Client: A histidine sits in a loop of this site, with aromatic and aliphatic side chains nearby. The target is a PTS EIIA type-2 domain-containing protein from Lacticaseibacillus.

Its sequence is: MLATYTNLNAISTNQDYSTASTALHAAGTLLERGGFSNPAYTDAILDNYQHNGAYFVIAPGIALPHARPIGVLKSGISILTLKTPLDFGNTANGPADLIVALAATGNNDHLALLSQLVTTLSDRWRYQQLVAAESAAALYQLLE

The starting nanobody is: EVQLVESGGGLVQAGGSLRLSCVASGITSSMYFAAWYRQPPGNERDWVATILLDKIRYADSVKGRFTVSRDNAKNTLYLQMNSLEPEDTATYYCWDSMAGIWGQGTLVTVSS

In silico complex, binder last:
């Protein structure tokens, strides 16, 4: 259950950002607020975007920002939904309005997290439910 | 420490095929968070393909010609390149986005 890998402090819904970098910074800051990382990890996510582009847009509507585990304190995710899909510059996949930032320690305990990410993010109905959630509490209940 | 080693590059005639390998050593995510990039001579590095979890995505320029696959038992990522064109000439790099590590690259030259 993805709910065990996140909390209300790491979820923000129906936000708007003018640039990709501000949205990524917000997603990383949510990981910090949730207790999964410190600011070095947010910087690492932004550095990946600046140097390697929008590789993390994994499907239409869905971005999975991540980086090497500099500043990762425990494995978990932040979830950020946007009112308006944001263009990260991935022309093959288009814009995203569900941003799931991943912090992983590299230990075996994150394998269950990865399995549940696959299950949840492969389901287009689940994607639609997540982006339609009107509050962090409502979104969190969808992960249980 | 994680290291990535690409292999399988070489000289190939246009229309031909090559299979690149990227072998990961050390403790890693079994290549769940990996990508192929290429750098044509005198140009910047371009994205080719990504495998993130179970999702595989390709750049438009290679879609339908290139296929990414994984062998978890060997910690190896493959890039099967078919119908090669001279524009595919580049040094090909694999990248583990979770470890933050690049390989040293393998050169592919496609002649007409």
């Amino acid at each position: 259950m993805l709910a065990t890998y996140t909390n209300l402090n790491a979820i923000s819904t129906n936000q708007d950002y003018s640039t990709a970098s501000t949205a990524l910074h917000a997603a990383g800051t949510l990981l910090e607020r949730g207790g999964f990382s410190n600011p070095a990890y947010t910087d690492a996510i932004l550095d990946n975007y600046q140097h390697n582009g929008a590789y993390f847009v994994i499907a239409p509507g869905i971005a999975l920002p991540h980086a090497r585990p500099i500043g990762v304190l425990k494995s978990g995710i932040s979830i950020l939904t946007l009112k308006t899909p944001l263009d990260f510059g991935n022309t093959a996949n288009g814009p995203a309005d569900l941003i799931v930032a991943l912090a992983a320690t590299g230990n075996n305990d994150h394998l269950a997290l990865l399995s549940q990410l696959v299950t949840t993010l492969s389901d287009r109905w689940r994607y639609q439910q997540l982006v339609a959630a009107e509050s962090a509490a409502a979104l969190y209940q969808l992960l249980e | 420490e994680v290291q990535l080693v690409e292999s399988g590059g070489g000289l190939v005639q246009a229309g031909g095929s090559l299979r690149l390998s990227c072998v990961a050593s050390g403790i890693t995510s079994s290549m769940y968070f990996a990508a192929w990039y290429r750098q044509p001579p005198g140009n910047e590095r371009d994205w080719v393909a990504t495998i993130l979890l179970d999702k595989i995505r390709y750049a438009d320029s290679v879609k339908g010609r290139f296929t990414v696959s994984r062998d978890n038992a060997k910690n190896t990522l493959y890039l099967q390149m078919n119908s090669l064109e001279p524009e595919d000439t580049a040094t090909y790099y694999c990248w583990d986005s979770m470890a933050g590590i690049w390989g040293q690259g393998t050169l592919v030259t496609v002649s007409s």

How does the binder meet that histidine?

Consultant: Target His66 touches binder Phe33 in CDR1, Leu52 in CDR2, and Ser97 and Met98 in CDR3, numbering sequentially along each chain. All structures and effects here come from computation, with none measured by experiment. Each candidate is compared with the reference, the best design so far.

Client: What does Asp54Glu/Lys55Arg/Ala99Thr do to the binder?

Consultant: In CDR2, Asp54 touches target Val118 and hydrogen-bonds to Ser122, while Lys55 rests on target Ile58. In CDR3, Ala99 grazes target Arg68. The candidate is a poorer predicted binder. It has no reliable pose, so contacts cannot explain the loss.

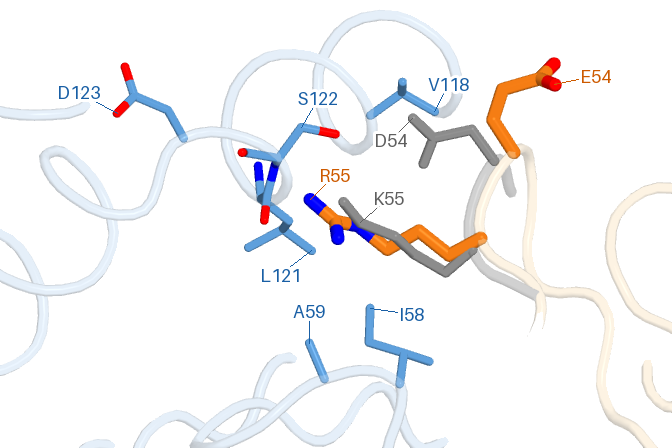
Asp54Glu/Lys55Arg overlaid on the reference pose near target Ile58, Val118 and Ser122, with old side chains gray, new ones orange and target residues blue. In every panel, a dashed line is a polar contact in that particular model; the discussion ignores those that don't recur across predictions.

Client: And Ser97Gln?

Consultant: This CDR3 serine lies against target Tyr55 and hydrogen-bonds to His66. Replacing it is predicted to be damaging. The new placement is uncertain, but glutamine may be too long for a spot where a short hydroxyl side chain already reaches its partner.

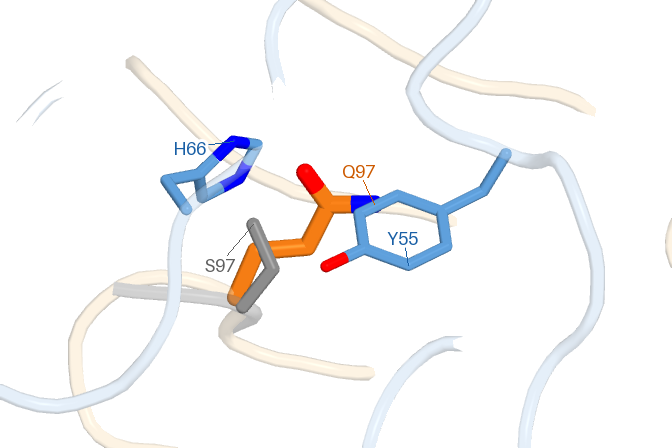
Ser97Gln overlaid on the reference pose beside target Tyr55 and His66.

Client: What about Ala99Gly?

Consultant: Binder Ala99 has only its glancing contact with target Arg68. Glycine there gives a poorer predicted binder, with no dependable pose. So faint a contact hardly explains this, though glycine might loosen CDR3.

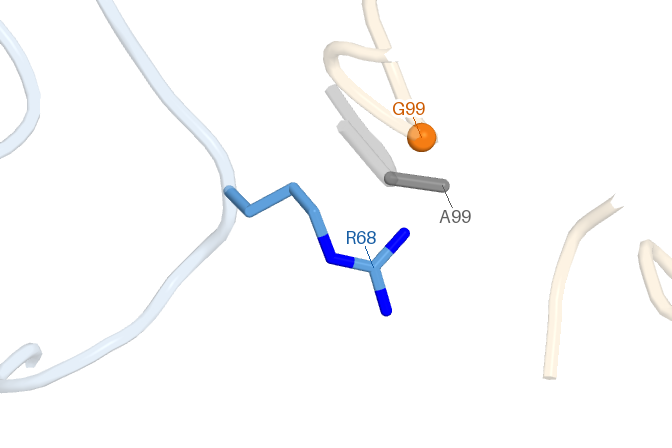
Ala99Gly beside target Arg68.

Client: How does Leu52Arg/Leu53Val/Ala99Gly fare?

Consultant: Alongside that alanine, two CDR2 leucines change. Leu52 touches target Tyr55, Phe56, Ile58 and His66, and Leu53 touches target Leu64, Leu114, Leu117 and Val118. The combination is predicted to be severely damaging, and its pose is unresolved. Burying a charge and shortening a hydrophobic neighbour could both hurt, but neither is tested alone.

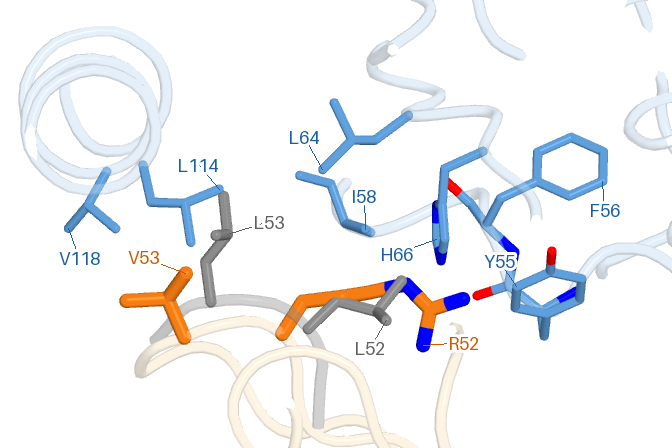
Leu52Arg/Leu53Val overlaid on the reference pose among target Tyr55, Phe56, Ile58, Leu114 and Val118.

Client: What happens with Phe33Trp?

Consultant: Binder Phe33 sits against target Leu64, His66, Leu102 and Leu114. This candidate is a far better predicted binder and replaces the starting design as the reference. Tryptophan gives up target Leu102, keeps the others and reaches Tyr55, Phe56 and Ile58, so its larger ring probably fills this hydrophobic patch more fully. Binder Leu52 trades target Tyr55 and Phe56 for Leu114 and Val118, and binder Tyr32 now meets target Leu111.

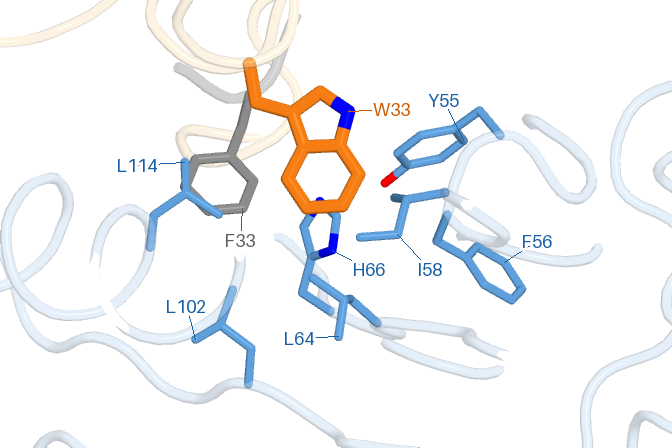
Phe33Trp among target Tyr55, Phe56, Ile58, Leu64, His66, Leu102 and Leu114.

Client: And Met31Leu/Arg57Asn/Gly100Glu?

Consultant: In CDR1, Met31 has no lasting contact. In CDR2, Arg57 hydrogen-bonds to target Asn93 and the Ile58 backbone, and in CDR3, Gly100 brushes target Arg68. Together the substitutions are predicted to be advantageous, and all three carry forward. Leu31 still has no steady partner, and Asn57 keeps the same bonds. Glu100 lies against target Asn48, Ala67 and Arg68, forming a salt bridge with that arginine and a hydrogen bond to its backbone. This pairing plausibly helps, although the candidate does not isolate it.

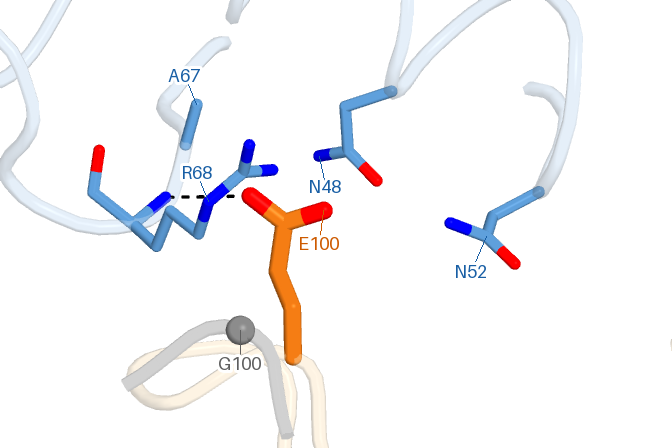
Gly100Glu near target Asn48, Asn52, Ala67 and Arg68.

Client: What does Leu52Ile do?

Consultant: Binder Leu52 now touches target Ile58, Leu114 and Val118. The substitution is predicted to be tolerated, with essentially no change, so the reference keeps leucine. Isoleucine meets the same partners, presumably because its size and hydrophobicity are so similar.

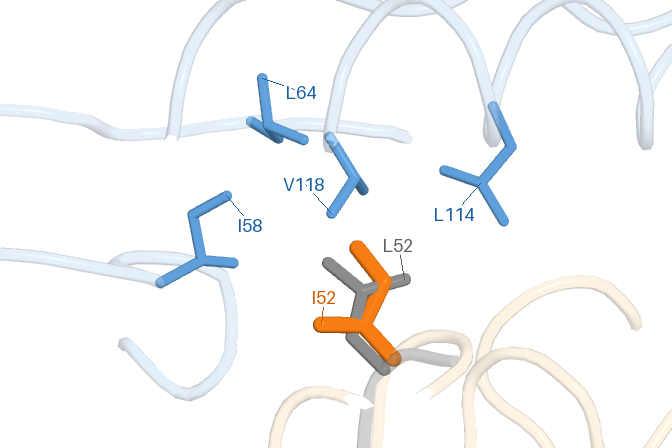
Leu52Ile among target Ile58, Leu64, Leu114 and Val118.

Client: How about Tyr32Arg/Ala99Ile/Glu100Gln?

Consultant: Binder Tyr32 rests on target Leu111, while binder Ala99 skims target Arg68, the salt-bridge partner of Glu100. The result is a much poorer predicted binder. Arg32 still touches Leu111, and Ile99 only grazes target Asn107. Gln100 stays against target Ala67 and Arg68 but loses the salt bridge and backbone hydrogen bond, and binder Asn57 loses its bond to target Asn93. Removing the charge pair is a likely contributor, though the other substitutions may share the blame.

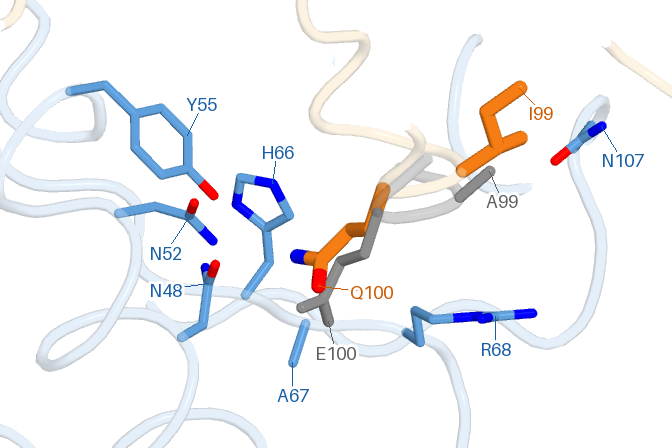
Ala99Ile/Glu100Gln near target Asn48, Ala67, Arg68 and Asn107.

Client: And Ser97Asp?

Consultant: The binder's serine still touches target Tyr55 and bonds to His66. Aspartate is predicted to be strongly damaging. It contacts and hydrogen-bonds to both residues, yet binder Asn57 loses its bond to target Asn93, and binder Glu100 leaves target Asn48. Stripping water from a carboxylate may cost more than its bonds repay. With glutamine also unfavorable, this position seems to prefer something small and neutral.

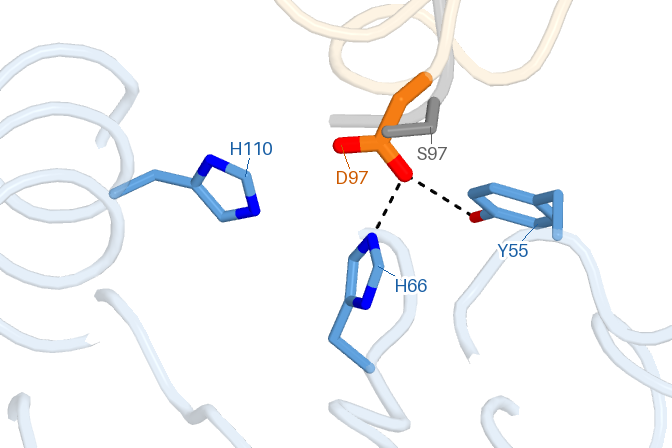
Ser97Asp beside target Tyr55, His66 and His110.

Client: What comes of Leu53Tyr/Trp95Tyr/Met98His?

Consultant: Binder Leu53 lies along the target helix at Leu114, Ser115 and Val118. In CDR3, Trp95 covers target Asn52 and Tyr55, and Met98 touches target His110. This is a far poorer predicted binder, lacking a trustworthy pose. Reshaping several packing side chains may spoil the fit, but their separate effects are unknown.

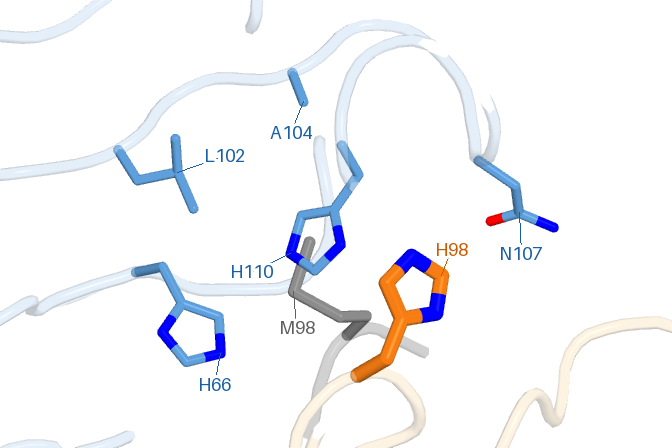
Met98His near target His66, Leu102, Ala104, Asn107 and His110.

Client: What about Leu52Trp?

Consultant: That binder leucine nestles among target Ile58, Leu114 and Val118. Tryptophan here is predicted to be highly damaging. It keeps those partners and adds target Leu64, while binder Leu53 loses target Ser115. The contacts alone do not explain so large a drop. Since isoleucine is tolerated, crowding by the bulky ring is a reasonable guess.

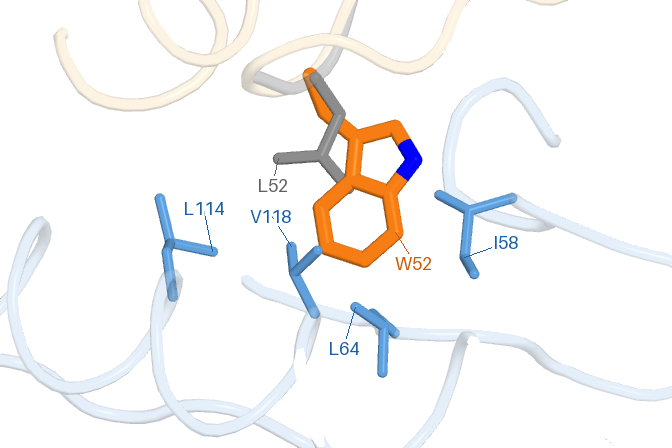
Leu52Trp among target Ile58, Leu64, Leu114 and Val118.

Client: How does Trp33Phe behave in the current reference?

Consultant: Binder Trp33 touches target Tyr55, Phe56, Leu64, His66 and Leu114. Restoring phenylalanine makes a poorer predicted binder, so tryptophan stays. The smaller ring regains target Leu102 but loses Tyr55 and Phe56, and neighbouring binder residues lose contacts along the target helix. This supports the idea that the larger ring both fills the patch and positions its neighbours.

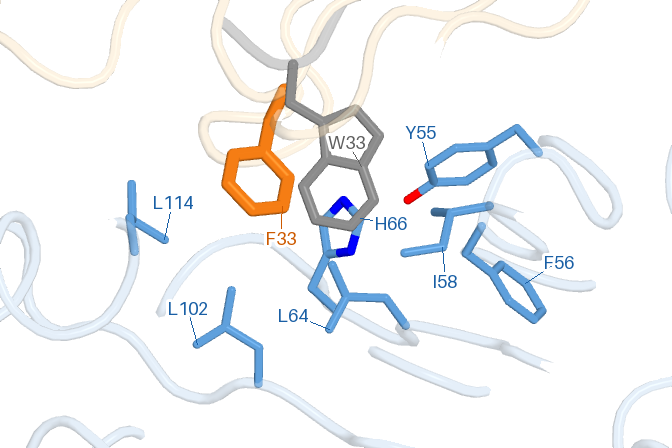
Trp33Phe among target Tyr55, Phe56, Leu64, His66, Leu102 and Leu114.

Client: And Tyr32Phe/Thr50Ser/Leu53Met?

Consultant: Binder Tyr32 meets target Leu111, Thr50 in CDR2 just reaches target Tyr55, and binder Leu53 meets target Leu114, Ser115 and Val118. The set is predicted to be very damaging. Each new side chain keeps its predecessor's partners, and the only contact lost is between binder Glu100 and target Asn48. That leaves the size of the drop unexplained.

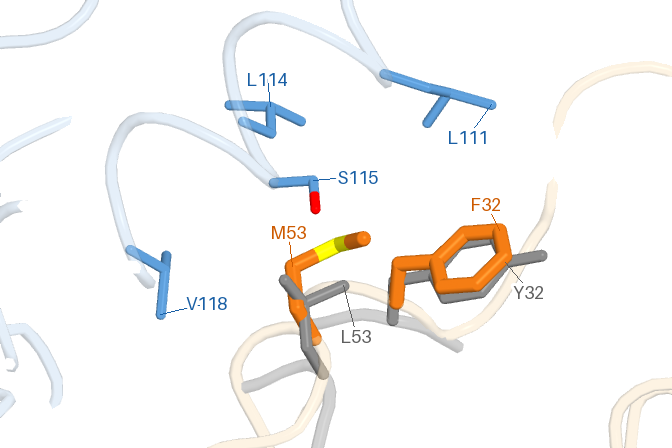
Tyr32Phe/Leu53Met beside target Leu111, Leu114, Ser115 and Val118.

Client: What does Tyr32Asp do?

Consultant: The CDR1 tyrosine leans on target Leu111. With aspartate, the candidate is a better predicted binder and becomes the reference. Asp32 exchanges that packing for a hydrogen bond to target His110, suggesting that a short acceptor suits this spot better than a ring. Elsewhere, binder framework residue Trp47 switches from target Ala92 to Tyr55, and binder Trp95 gains target Asn48.

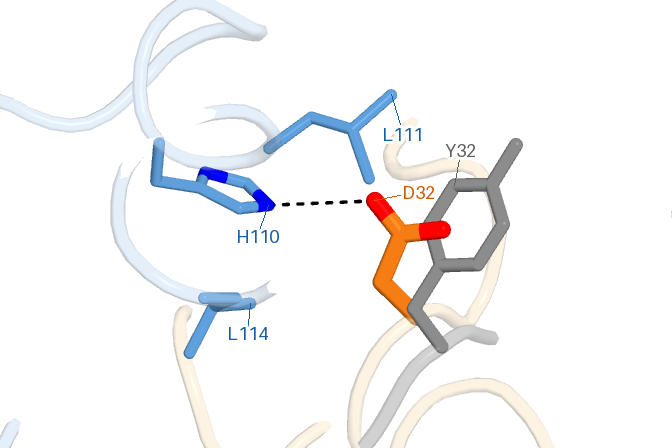
Tyr32Asp beside target His110, Leu111 and Leu114.

Client: How about Met98Gln?

Consultant: In this reference, binder Met98 touches target His66, Leu102 and His110. Glutamine yields a much poorer predicted binder and retains only His110. Binder Trp47, Trp95 and Glu100 also lose target Tyr55, Asn48 and Ala67, respectively. The two side chains are similar in length, so the polar amide probably cannot replace methionine's hydrophobic packing.

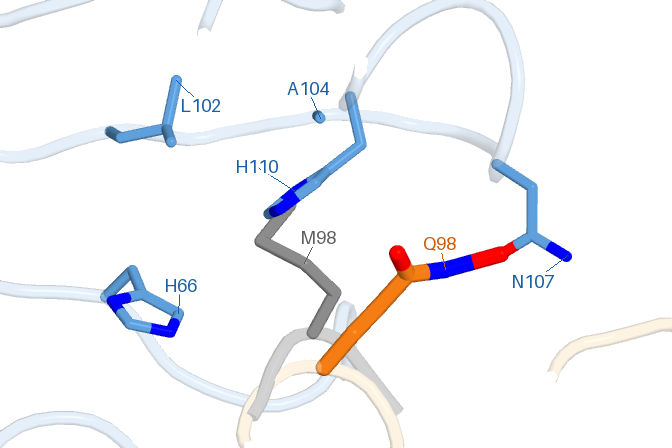
Met98Gln near target His66, Leu102, Ala104, Asn107 and His110.

Client: Which design comes out best overall?

Consultant: The one carrying Met31Leu/Tyr32Asp/Phe33Trp/Arg57Asn/Gly100Glu. It is a far better predicted binder than the starting nanobody, and its interface is modelled with confidence.

Its sequence is: EVQLVESGGGLVQAGGSLRLSCVASGITSSLDWAAWYRQPPGNERDWVATILLDKINYADSVKGRFTVSRDNAKNTLYLQMNSLEPEDTATYYCWDSMAEIWGQGTLVTVSS

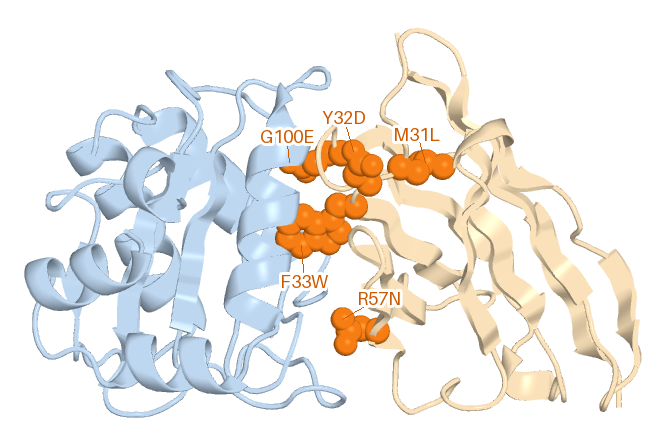
The whole final complex, with the target pale blue, the binder pale orange and side chains that differ from the start as orange spheres.

Client: So what does this target want from a binder?

Consultant: The predictions favor a closely fitted hydrophobic centre around target His66. On the binder, that means tryptophan at 33 to reach target Tyr55 and Phe56, leucine or isoleucine at 52, and methionine at 98. Beside them, small, neutral Ser97 hydrogen-bonds to the histidine. Binder Leu53 and Trp95 extend the packing and seem worth keeping, although they change only in combinations.

Around that centre, the predictions favor matched polar partners: binder Asp32 for target His110 and, on evidence from combined substitutions, binder Glu100 for target Arg68. They disfavor tryptophan at binder position 52, glutamine or aspartate at 97, glutamine at 98 and glycine at 99. Bulk and negative charge each appear to help only in particular places, and extra contacts alone do not make a better predicted binder.